# Antibody variants against a Fusarium cyanovirin-N domain

The target was a cyanovirin-N domain-containing protein from the fungus Fusarium. Its site combined strand residues with neighbouring loops, and the binder was an antibody Fv.

Target sequence: MRFAITLLPFILPALATDHKACDCQINNGKGWKYDWQLTFNVCVDNYQQTAEYDNGAGRCIANPHVRLDGDRFYDNCKELAQKGWYPVVNGAIDTTQPKIYARQGGSGCYN

Starting binder: VH: QITLKESGPTLVKPTQTLTLTCTFSGFSLSSKHVWVSWIRQPPGKALEWLASISGSDQKYYNPSLKSRLTVTKDTSKNQVVLTMTNMDPVDTATYYCARAYYYYFDYWGQGTLVTVSS VL: DIQMTQSPSSLSTSVGDRVTITCRASQDIEDDLAWYQQKPGKAPKLLIYDATSLQSGVASRFSGSGSGTDFTFTISSLQPEDVATYFCQQTYGPSYTFGQGTKLEIK

Modelled complex:
Amino acid sequence: MRFAITLLPFILPALATDHKACDCQINNGKGWKYDWQLTFNVCVDNYQQTAEYDNGAGRCIANPHVRLDGDRFYDNCKELAQKGWYPVVNGAIDTTQPKIYARQGGSGCYN
Amino acid sequence: QITLKESGPTLVKPTQTLTLTCTFSGFSLSSKHVWVSWIRQPPGKALEWLASISGSDQKYYNPSLKSRLTVTKDTSKNQVVLTMTNMDPVDTATYYCARAYYYYFDYWGQGTLVTVSS
Amino acid sequence: DIQMTQSPSSLSTSVGDRVTITCRASQDIEDDLAWYQQKPGKAPKLLIYDATSLQSGVASRFSGSGSGTDFTFTISSLQPEDVATYFCQQTYGPSYTFGQGTKLEIK
């Protein structure tokens, strides 16, 4: 309904405050496992304004005042896993390297 | 050691613009997950968060005050600057700058009292 | 904004007593809560973060518990140097908000 959409507040705290941290996981036929490079690629490419990758935790960690939408993070991991992501070299995505692919992408999120 | 110190005028007149500078040492805004925020405390009242800034120049403002606030930084000088327009006597408060590592303020400046009066 | 309501507003008790202060959020904030101590004329000091985690260098007599909407700050055995105002802060929402504080005094 158009009318119902115009009544939404300009800030939806529930969406903006879902999770503090998320990571990407892949499944190549032997179960789901964490992948730090896919996580890094998604964090840097899709969350430049709202999160920062943390080397210690191996997770994409939300900035202050915002949170990560778990469903959207899952979709970003899934899409990039299918399209292919790049290795991380010296703390940066290296697009001169061959892309890495997985059969399935997904995510986990934490508080 | 990590320190922060607020500087600026202690008395402003209604309608004037307040500019406060936070000078810090012992850490870099270029460090990951490090933020500097401005928080004020009116005499005898609760603390109120005003603004946050990161080394990558990401900025967040208290929505109730957003039209009056600007936060900037000069990383070469280890400074963060708050500008607050159209000051009113109700804005009389102690103004703090504080460092956050992730979400919580682990180091605070001593605060500076700003009085707004005719 | 998420409202933070503290109880009690003030408390007077004896050295060695157990002190309990509560903080209630107007909505579920998970464990995104901190406790601060503020002595007169001084800046706040972080004691507890993520509802239950003790900040480095903070005495073990201080503790926090709770999640969701109801949180408790405890001093297991009050010391003379603990005279201060204590307040909570939520970091769940887009705006950080603080409780109004609890003034703790010694009889």
């Amino acid at each position: 309904m158009r009318f119902a959409i115009t009544l939404l507040p300009f800030i939806l705290p529930a969406l903006a405050t879902d999770h503090k941290a998320c990571d990407c996981q892949i499944n190549n036929g032997k179960g789901w496992k964490y992948d730090w490079q896919l996580t890094f690629n998604v964090c840097v490419d899709n969350y430049q304004q709202t999160a920062e990758y943390d080397n210690g935790a191996g997770r994409c960690i939300a900035n202050p005042h915002v949170r990560l939408d778990g469903d959207r993070f899952y979709d970003n991991c899934k899409e990039l896993a299918q399209k292919g992501w790049y290795p991380v070299v010296n703390g940066a995505i290296d697009t001169t390297q061959p892309k890495i692919y997985a059969r399935q992408g997904g995510s986990g999120c934490y508080n | 050691q990590i320190t922060l110190k607020e500087s600026g005028p202690t008395l402003v007149k209604p309608t004037q613009t307040l500019t406060l500078t936070c000078t810090f040492s012992g850490f870099s805004l270029s460090s990951k997950h490090v933020w500097v925020s401005w928080i004020r405390q009116p005499p005898g009242k609760a603390l109120e968060w005003l603004a946050s800034i990161s080394g990558s120049d990401q900025k967040y403002y208290n929505p109730s005050l957003k039209s009056r606030l600007t936060v900037t930084k000069d990383t070469s000088k280890n400074q963060v600057v708050l500008t607050m327009t159209n000051m009113d006597p109700v804005d009389t408060a102690t103004y703090y700058c504080a460092r956050a590592y992730y979400y919580y303020f682990d180091y605070w400046g001593q605060g500076t009292l700003v009085t707004v009066s005719s | 904004d998420i409202q933070m309501t503290q109880s009690p507003s003030s408390l007077s008790t004896s050295v060695g007593d157990r002190v309990t202060i509560t903080c209630r959020a107007s909505q579920d904030i998970e464990d995104d809560l901190a406790w601060y101590q503020q002595k007169p004329g001084k800046a706040p000091k972080l004691l507890i973060y993520d509802a239950t985690s003790l900040q480095s260098g903070v005495a073990s007599r201080f503790s926090g518990s709770g999640s969701g909407t109801d949180f408790t700050f405890t001093i297991s055995s009050l010391q003379p140097e603990d005279v201060a105002t204590y307040f909570c802060q939520q970091t769940y929402g887009p705006s950080y908000t603080f409780g109004q504080g609890t003034k703790l005094e010694i009889k």

The site centred on target I61 to R67, flanked by K20 and the stretch from Q48 to D54. Binder residues are marked heavy or light and numbered sequentially along each chain, not by an antibody scheme. Every complex was modelled, so structures and binding outcomes alike were predictions, not measurements. Each design added swaps to the baseline, the best binder up to that point.

## Heavy S52->G

For the binder carrying heavy S52->G, predicted association was strongly disfavored relative to the baseline. This CDR-H2 serine had hydrogen-bonded to target H65. The design gave no reliable pose, but glycine lacks the hydroxyl and may also have loosened the loop.

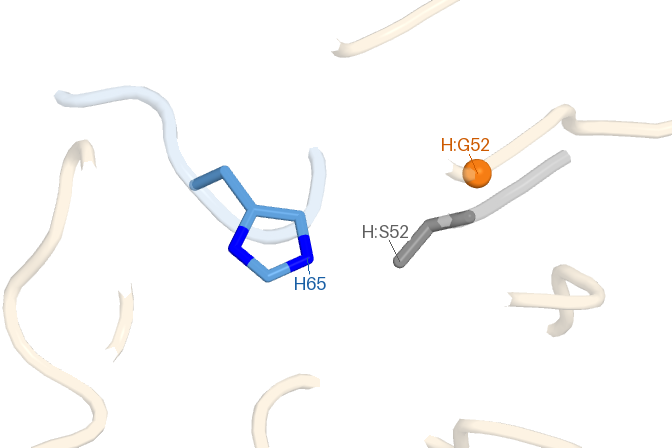
Heavy S52->G beside target H65, with the old side chain in gray, the new in orange and target residues in blue. In every panel, a dashed line is a polar contact in that particular model; a bond that most other predictions lack is treated as absent in the text.

## Heavy S52->K + heavy Y102->L

With heavy S52->K + heavy Y102->L, the binder was predicted to fall far short of the baseline. The serine had bonded to target H65, while the CDR-H3 tyrosine had bonded to target D54 and rested on I61. Lysine may have been too long and leucine cannot hydrogen-bond through its side chain, but the pose was uncertain and the effects inseparable.

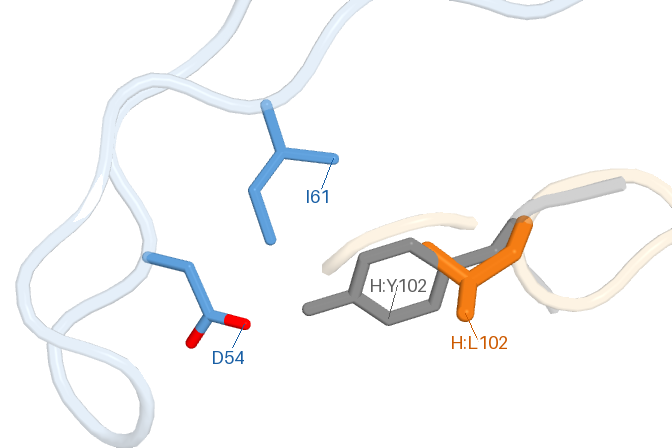
Heavy Y102->L laid onto the earlier pose, with target D54 and I61.

## Heavy H33->N + light E30->D

Heavy H33->N + light E30->D was classed as reducing predicted affinity. The histidine had lain against target E52 and D54, and the glutamate had paired with target R67 and bonded to N111. Both replacements are shorter and may have lacked the reach, though no dependable pose confirmed this.

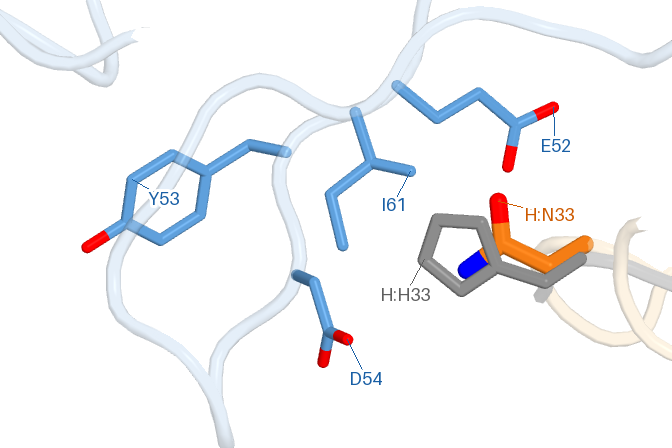
Heavy H33->N with target E52, Y53, D54 and I61.

## Heavy Y60->N + heavy Y104->N

Modelled association was much less favorable with heavy Y60->N + heavy Y104->N. Heavy Y60, in CDR-H2, had covered target N63, H65 and V66 and bonded to the Q49 backbone, whereas heavy Y104 had only grazed target K20. With both rings removed, the model found no convincing placement.

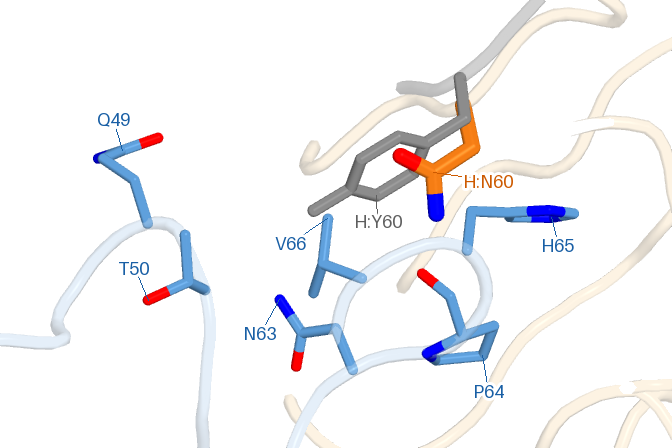
Heavy Y60->N laid onto the earlier pose, with target Q49, T50 and N63 to V66.

## Heavy Y60->Q

Assessed alone, heavy Y60->Q greatly underperformed the baseline in predicted binding. Glutamine can hydrogen-bond but offers no broad ring to lay over target H65 and V66. Lost packing was a likely cause, although the pose was unresolved.

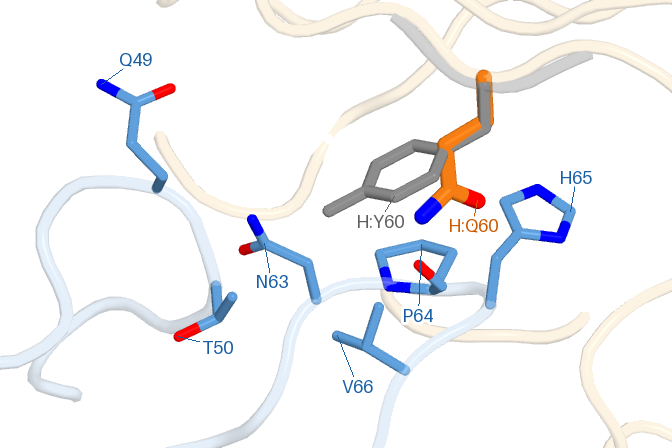
Heavy Y60->Q laid onto the earlier pose, with target Q49, T50 and N63 to V66.

## Heavy Y104->D

Heavy Y104->D was predicted to be strongly affinity-reducing. The tyrosine's marginal contact with target K20 did not explain this, and no trustworthy pose emerged. The ring may instead have supported CDR-H3 from within the antibody.

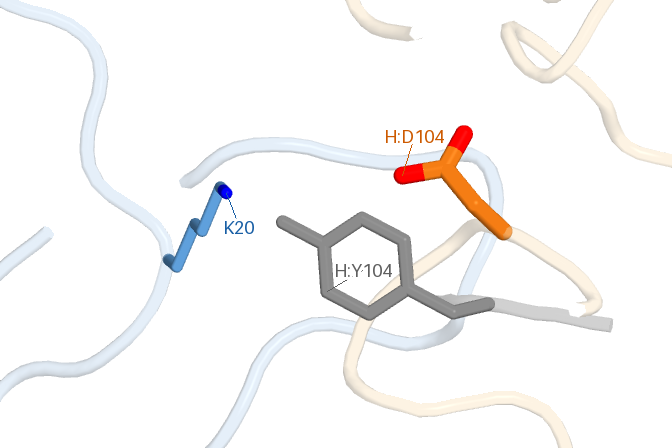
Heavy Y104->D near target K20.

## Heavy Y60->L + light P94->K

For heavy Y60->L + light P94->K, computed association was heavily disfavored. Both original residues had met target H65, the tyrosine by packing and the CDR-L3 proline through a backbone hydrogen bond. Losing either the aromatic face or proline's rigidity could have mattered, and the uncertain pose left this open.

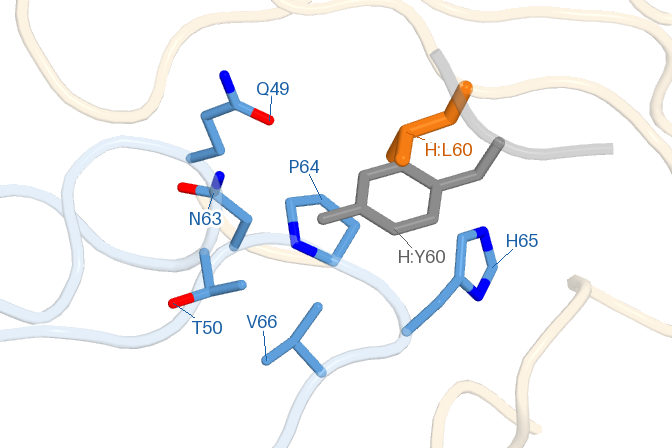
Heavy Y60->L with target Q49, T50 and N63 to V66.

## Heavy A100->L + light D31->Q

The binder with heavy A100->L + light D31->Q was predicted to outperform the baseline and replaced it. The CDR-H3 alanine had made no stable contact, but leucine reached target P64 and H65. Light position 31 lost a faint contact with target K20, and CDR-H1 rearranged its hydrogen bonds. Filling a gap with a nonpolar side chain was a plausible benefit, though neither swap was tested alone.

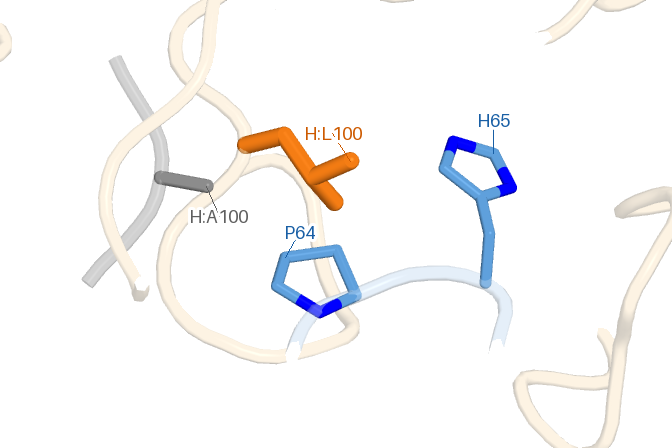
Heavy A100->L with target P64 and H65.

## Heavy W35->E

Heavy W35->E was classed as sharply lowering predicted affinity. This CDR-H1 tryptophan had pressed against target P64 and H65. Glutamate probably removed that surface and put a charge in a sheltered spot, although the complex could not be modelled reliably.

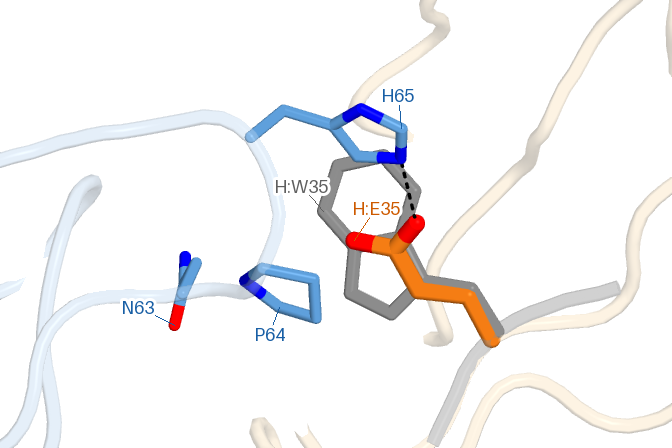
Heavy W35->E with target N63, P64 and H65.

## Heavy S31->N + heavy Y60->F

With heavy S31->N + heavy Y60->F, predicted association was on par with the baseline, and neither swap was kept. Heavy position 31 lost only a glancing contact with target E52. Phenylalanine covered target H65 and V66 as tyrosine had, suggesting that the ring mattered more than its hydroxyl.

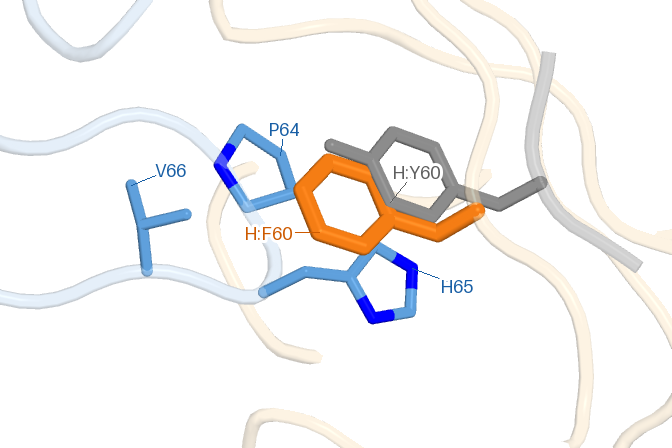
Heavy Y60->F with target P64, H65 and V66.

## Light Y96->S

Light Y96->S underperformed the baseline in modelled binding. The CDR-L3 tyrosine had leaned on target H65 and bonded to its backbone, while serine, apparently too short, made no lasting contact. The pose shifted, and heavy K32 and H33 lost contacts with target E52.

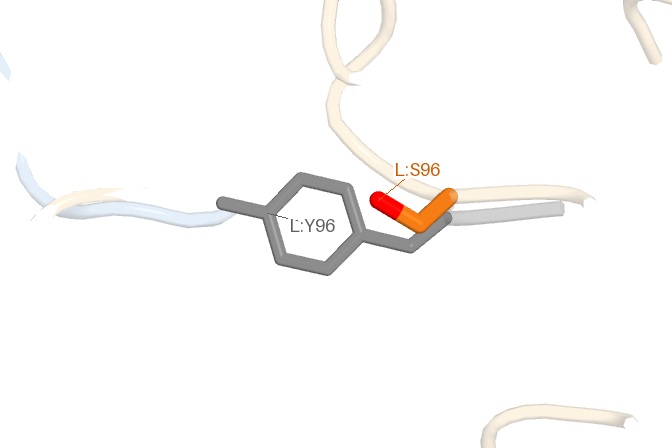
Light Y96->S, with the old binder laid onto the new pose.

## Heavy K32->N

Heavy K32->N was predicted to be affinity-enhancing and was carried forward. The CDR-H1 lysine had bonded to the target Q48 backbone and contacted E52. Asparagine kept these interactions, added a bond to the target A51 backbone and nestled against N63, while heavy S31 gained a bond to target E52. A compact amide seemed to suit these backbone groups better than a long, flexible amine.

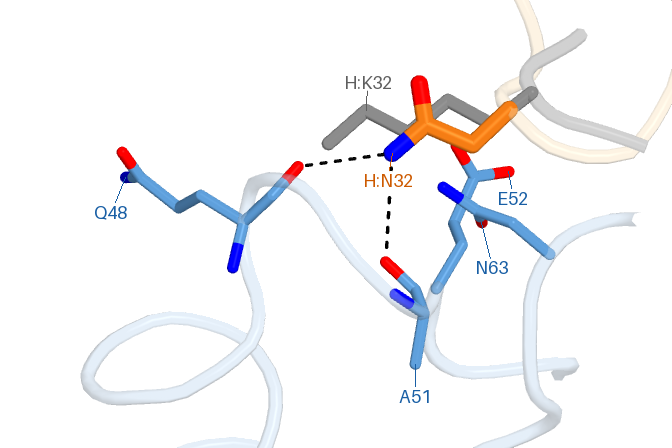
Heavy K32->N with target Q48, A51, E52 and N63.

## Heavy Y60->L

For heavy Y60->L alone, predicted association was strongly disfavored. Leucine touched target P64 instead of H65 and V66, and heavy N32 lost its bonds to the target Q48 and A51 backbones. Hydrophobicity alone apparently could not replace a flat ring.

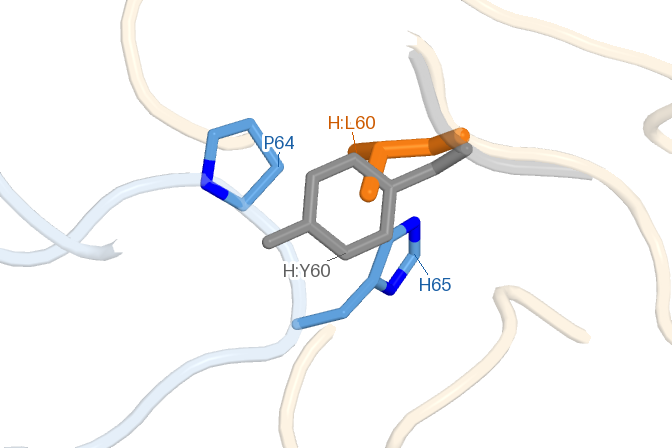
Heavy Y60->L with target P64 and H65, the old binder laid onto the new pose.

## Heavy N32->Y

The binder with heavy N32->Y was expected to bind less well than the baseline. Asparagine's bonds to target Q48, A51 and E52 disappeared, and tyrosine merely brushed target E52, Y53 and N55. The ring was probably too bulky for the space the amide had occupied.

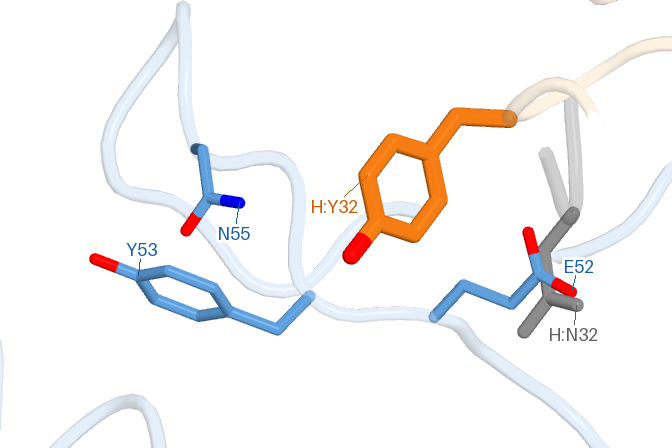
Heavy N32->Y with target E52, Y53 and N55, the old binder laid onto the new pose.

## Heavy H33->N

Heavy H33->N alone was classed as greatly reducing computed affinity. Histidine had sat against target E52 and I61 and bonded to the I61 and A62 backbones. Asparagine bonded to target N63 instead, and neighbouring heavy N32 lost its packing. The imidazole seemed to combine shape and hydrogen bonding in a way the smaller amide could not.

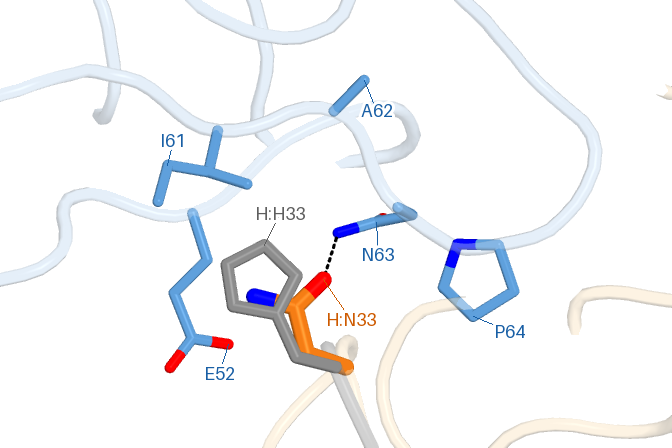
Heavy H33->N with target E52 and I61 to P64.

## Light E30->S + light T91->N

For light E30->S + light T91->N, predicted association was favored, and this design became the baseline. Serine gave up glutamate's salt bridge to target R67 and only skimmed N111. In CDR-L3, where threonine had made no persistent contact, asparagine bonded to target R67 through both backbone and side chain. That new hold may have outweighed the losses, which included heavy N32's bonds to target Q48 and A51, but the swaps were not separated.

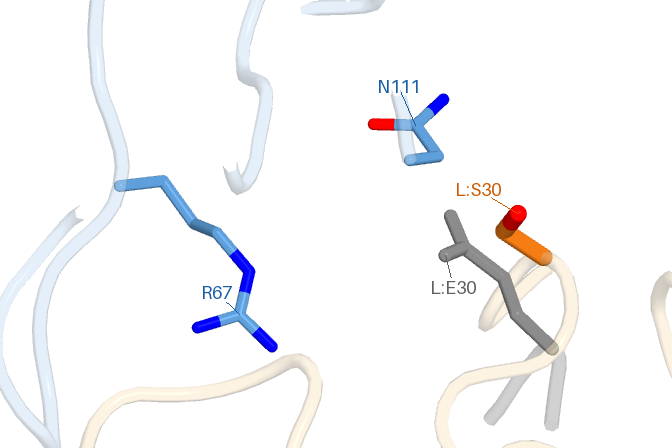
Light E30->S with target R67 and N111.

## Heavy S31->T + light Y92->L

Heavy S31->T + light Y92->L underperformed the baseline in predicted binding. Threonine lost serine's hydrogen bond to target E52, and nearby CDR-H1 contacts rearranged. Leucine settled against target A14, L15 and A16, whereas tyrosine had lightly touched L15 and R67. The added nonpolar contact brought no net gain, and either swap could have caused the decline.

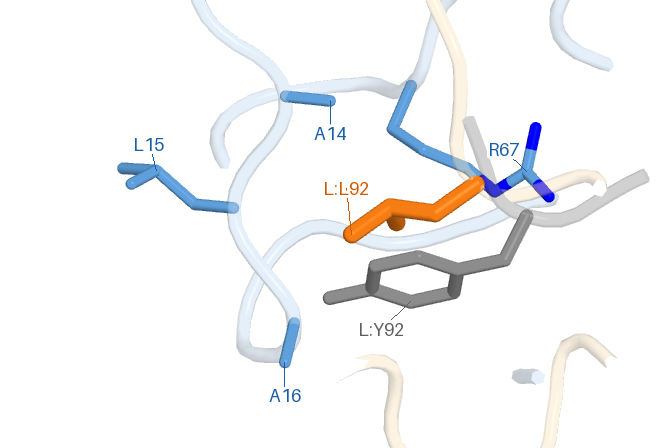
Light Y92->L with target A14, L15, A16 and R67.

## The resulting binder

The best design carried heavy K32->N + heavy A100->L + light E30->S + light D31->Q + light T91->N. Its predicted binding was far better than the start's, and its interface was modelled with confidence.

Final binder: VH: QITLKESGPTLVKPTQTLTLTCTFSGFSLSSNHVWVSWIRQPPGKALEWLASISGSDQKYYNPSLKSRLTVTKDTSKNQVVLTMTNMDPVDTATYYCARLYYYYFDYWGQGTLVTVSS VL: DIQMTQSPSSLSTSVGDRVTITCRASQDISQDLAWYQQKPGKAPKLLIYDATSLQSGVASRFSGSGSGTDFTFTISSLQPEDVATYFCQQNYGPSYTFGQGTKLEIK

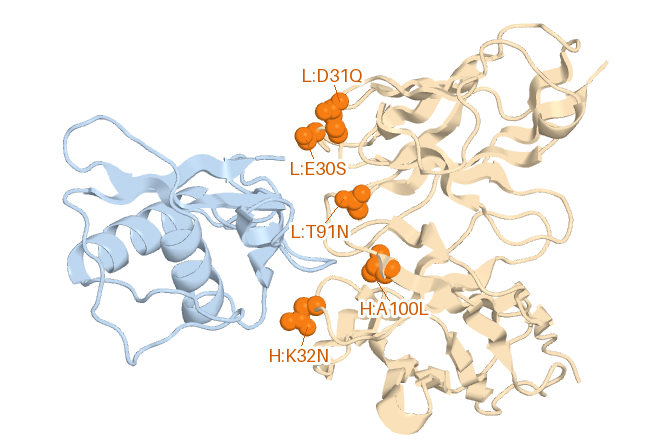
The whole final complex, with the target in pale blue, the binder in pale orange and side chains that differ from the start as orange spheres.

## What the target wanted from a binder

The predictions favored enclosing target P64, H65 and V66 with large side chains: heavy W35, W49, L100 and Y103, light Y96, and tyrosine or phenylalanine at heavy 60. Within this cluster, the small hydroxyl of heavy S52 bonded to target H65.

Around that core, they favored well-fitted polar groups. Heavy S31, N32 and H33 met target E52, heavy H33 and Y102 lay against target I61, and the latter bonded to target D54. Acidic light D32 and D50 paired with target K20, while light D32 and N91 held target R67, where a further salt bridge from light 30 appeared dispensable.

The predictions argued against non-aromatic residues at heavy 60, acids at heavy 35 or 104, glycine at heavy 52, a bulky ring at heavy 32, and smaller side chains at heavy 33 or light 96.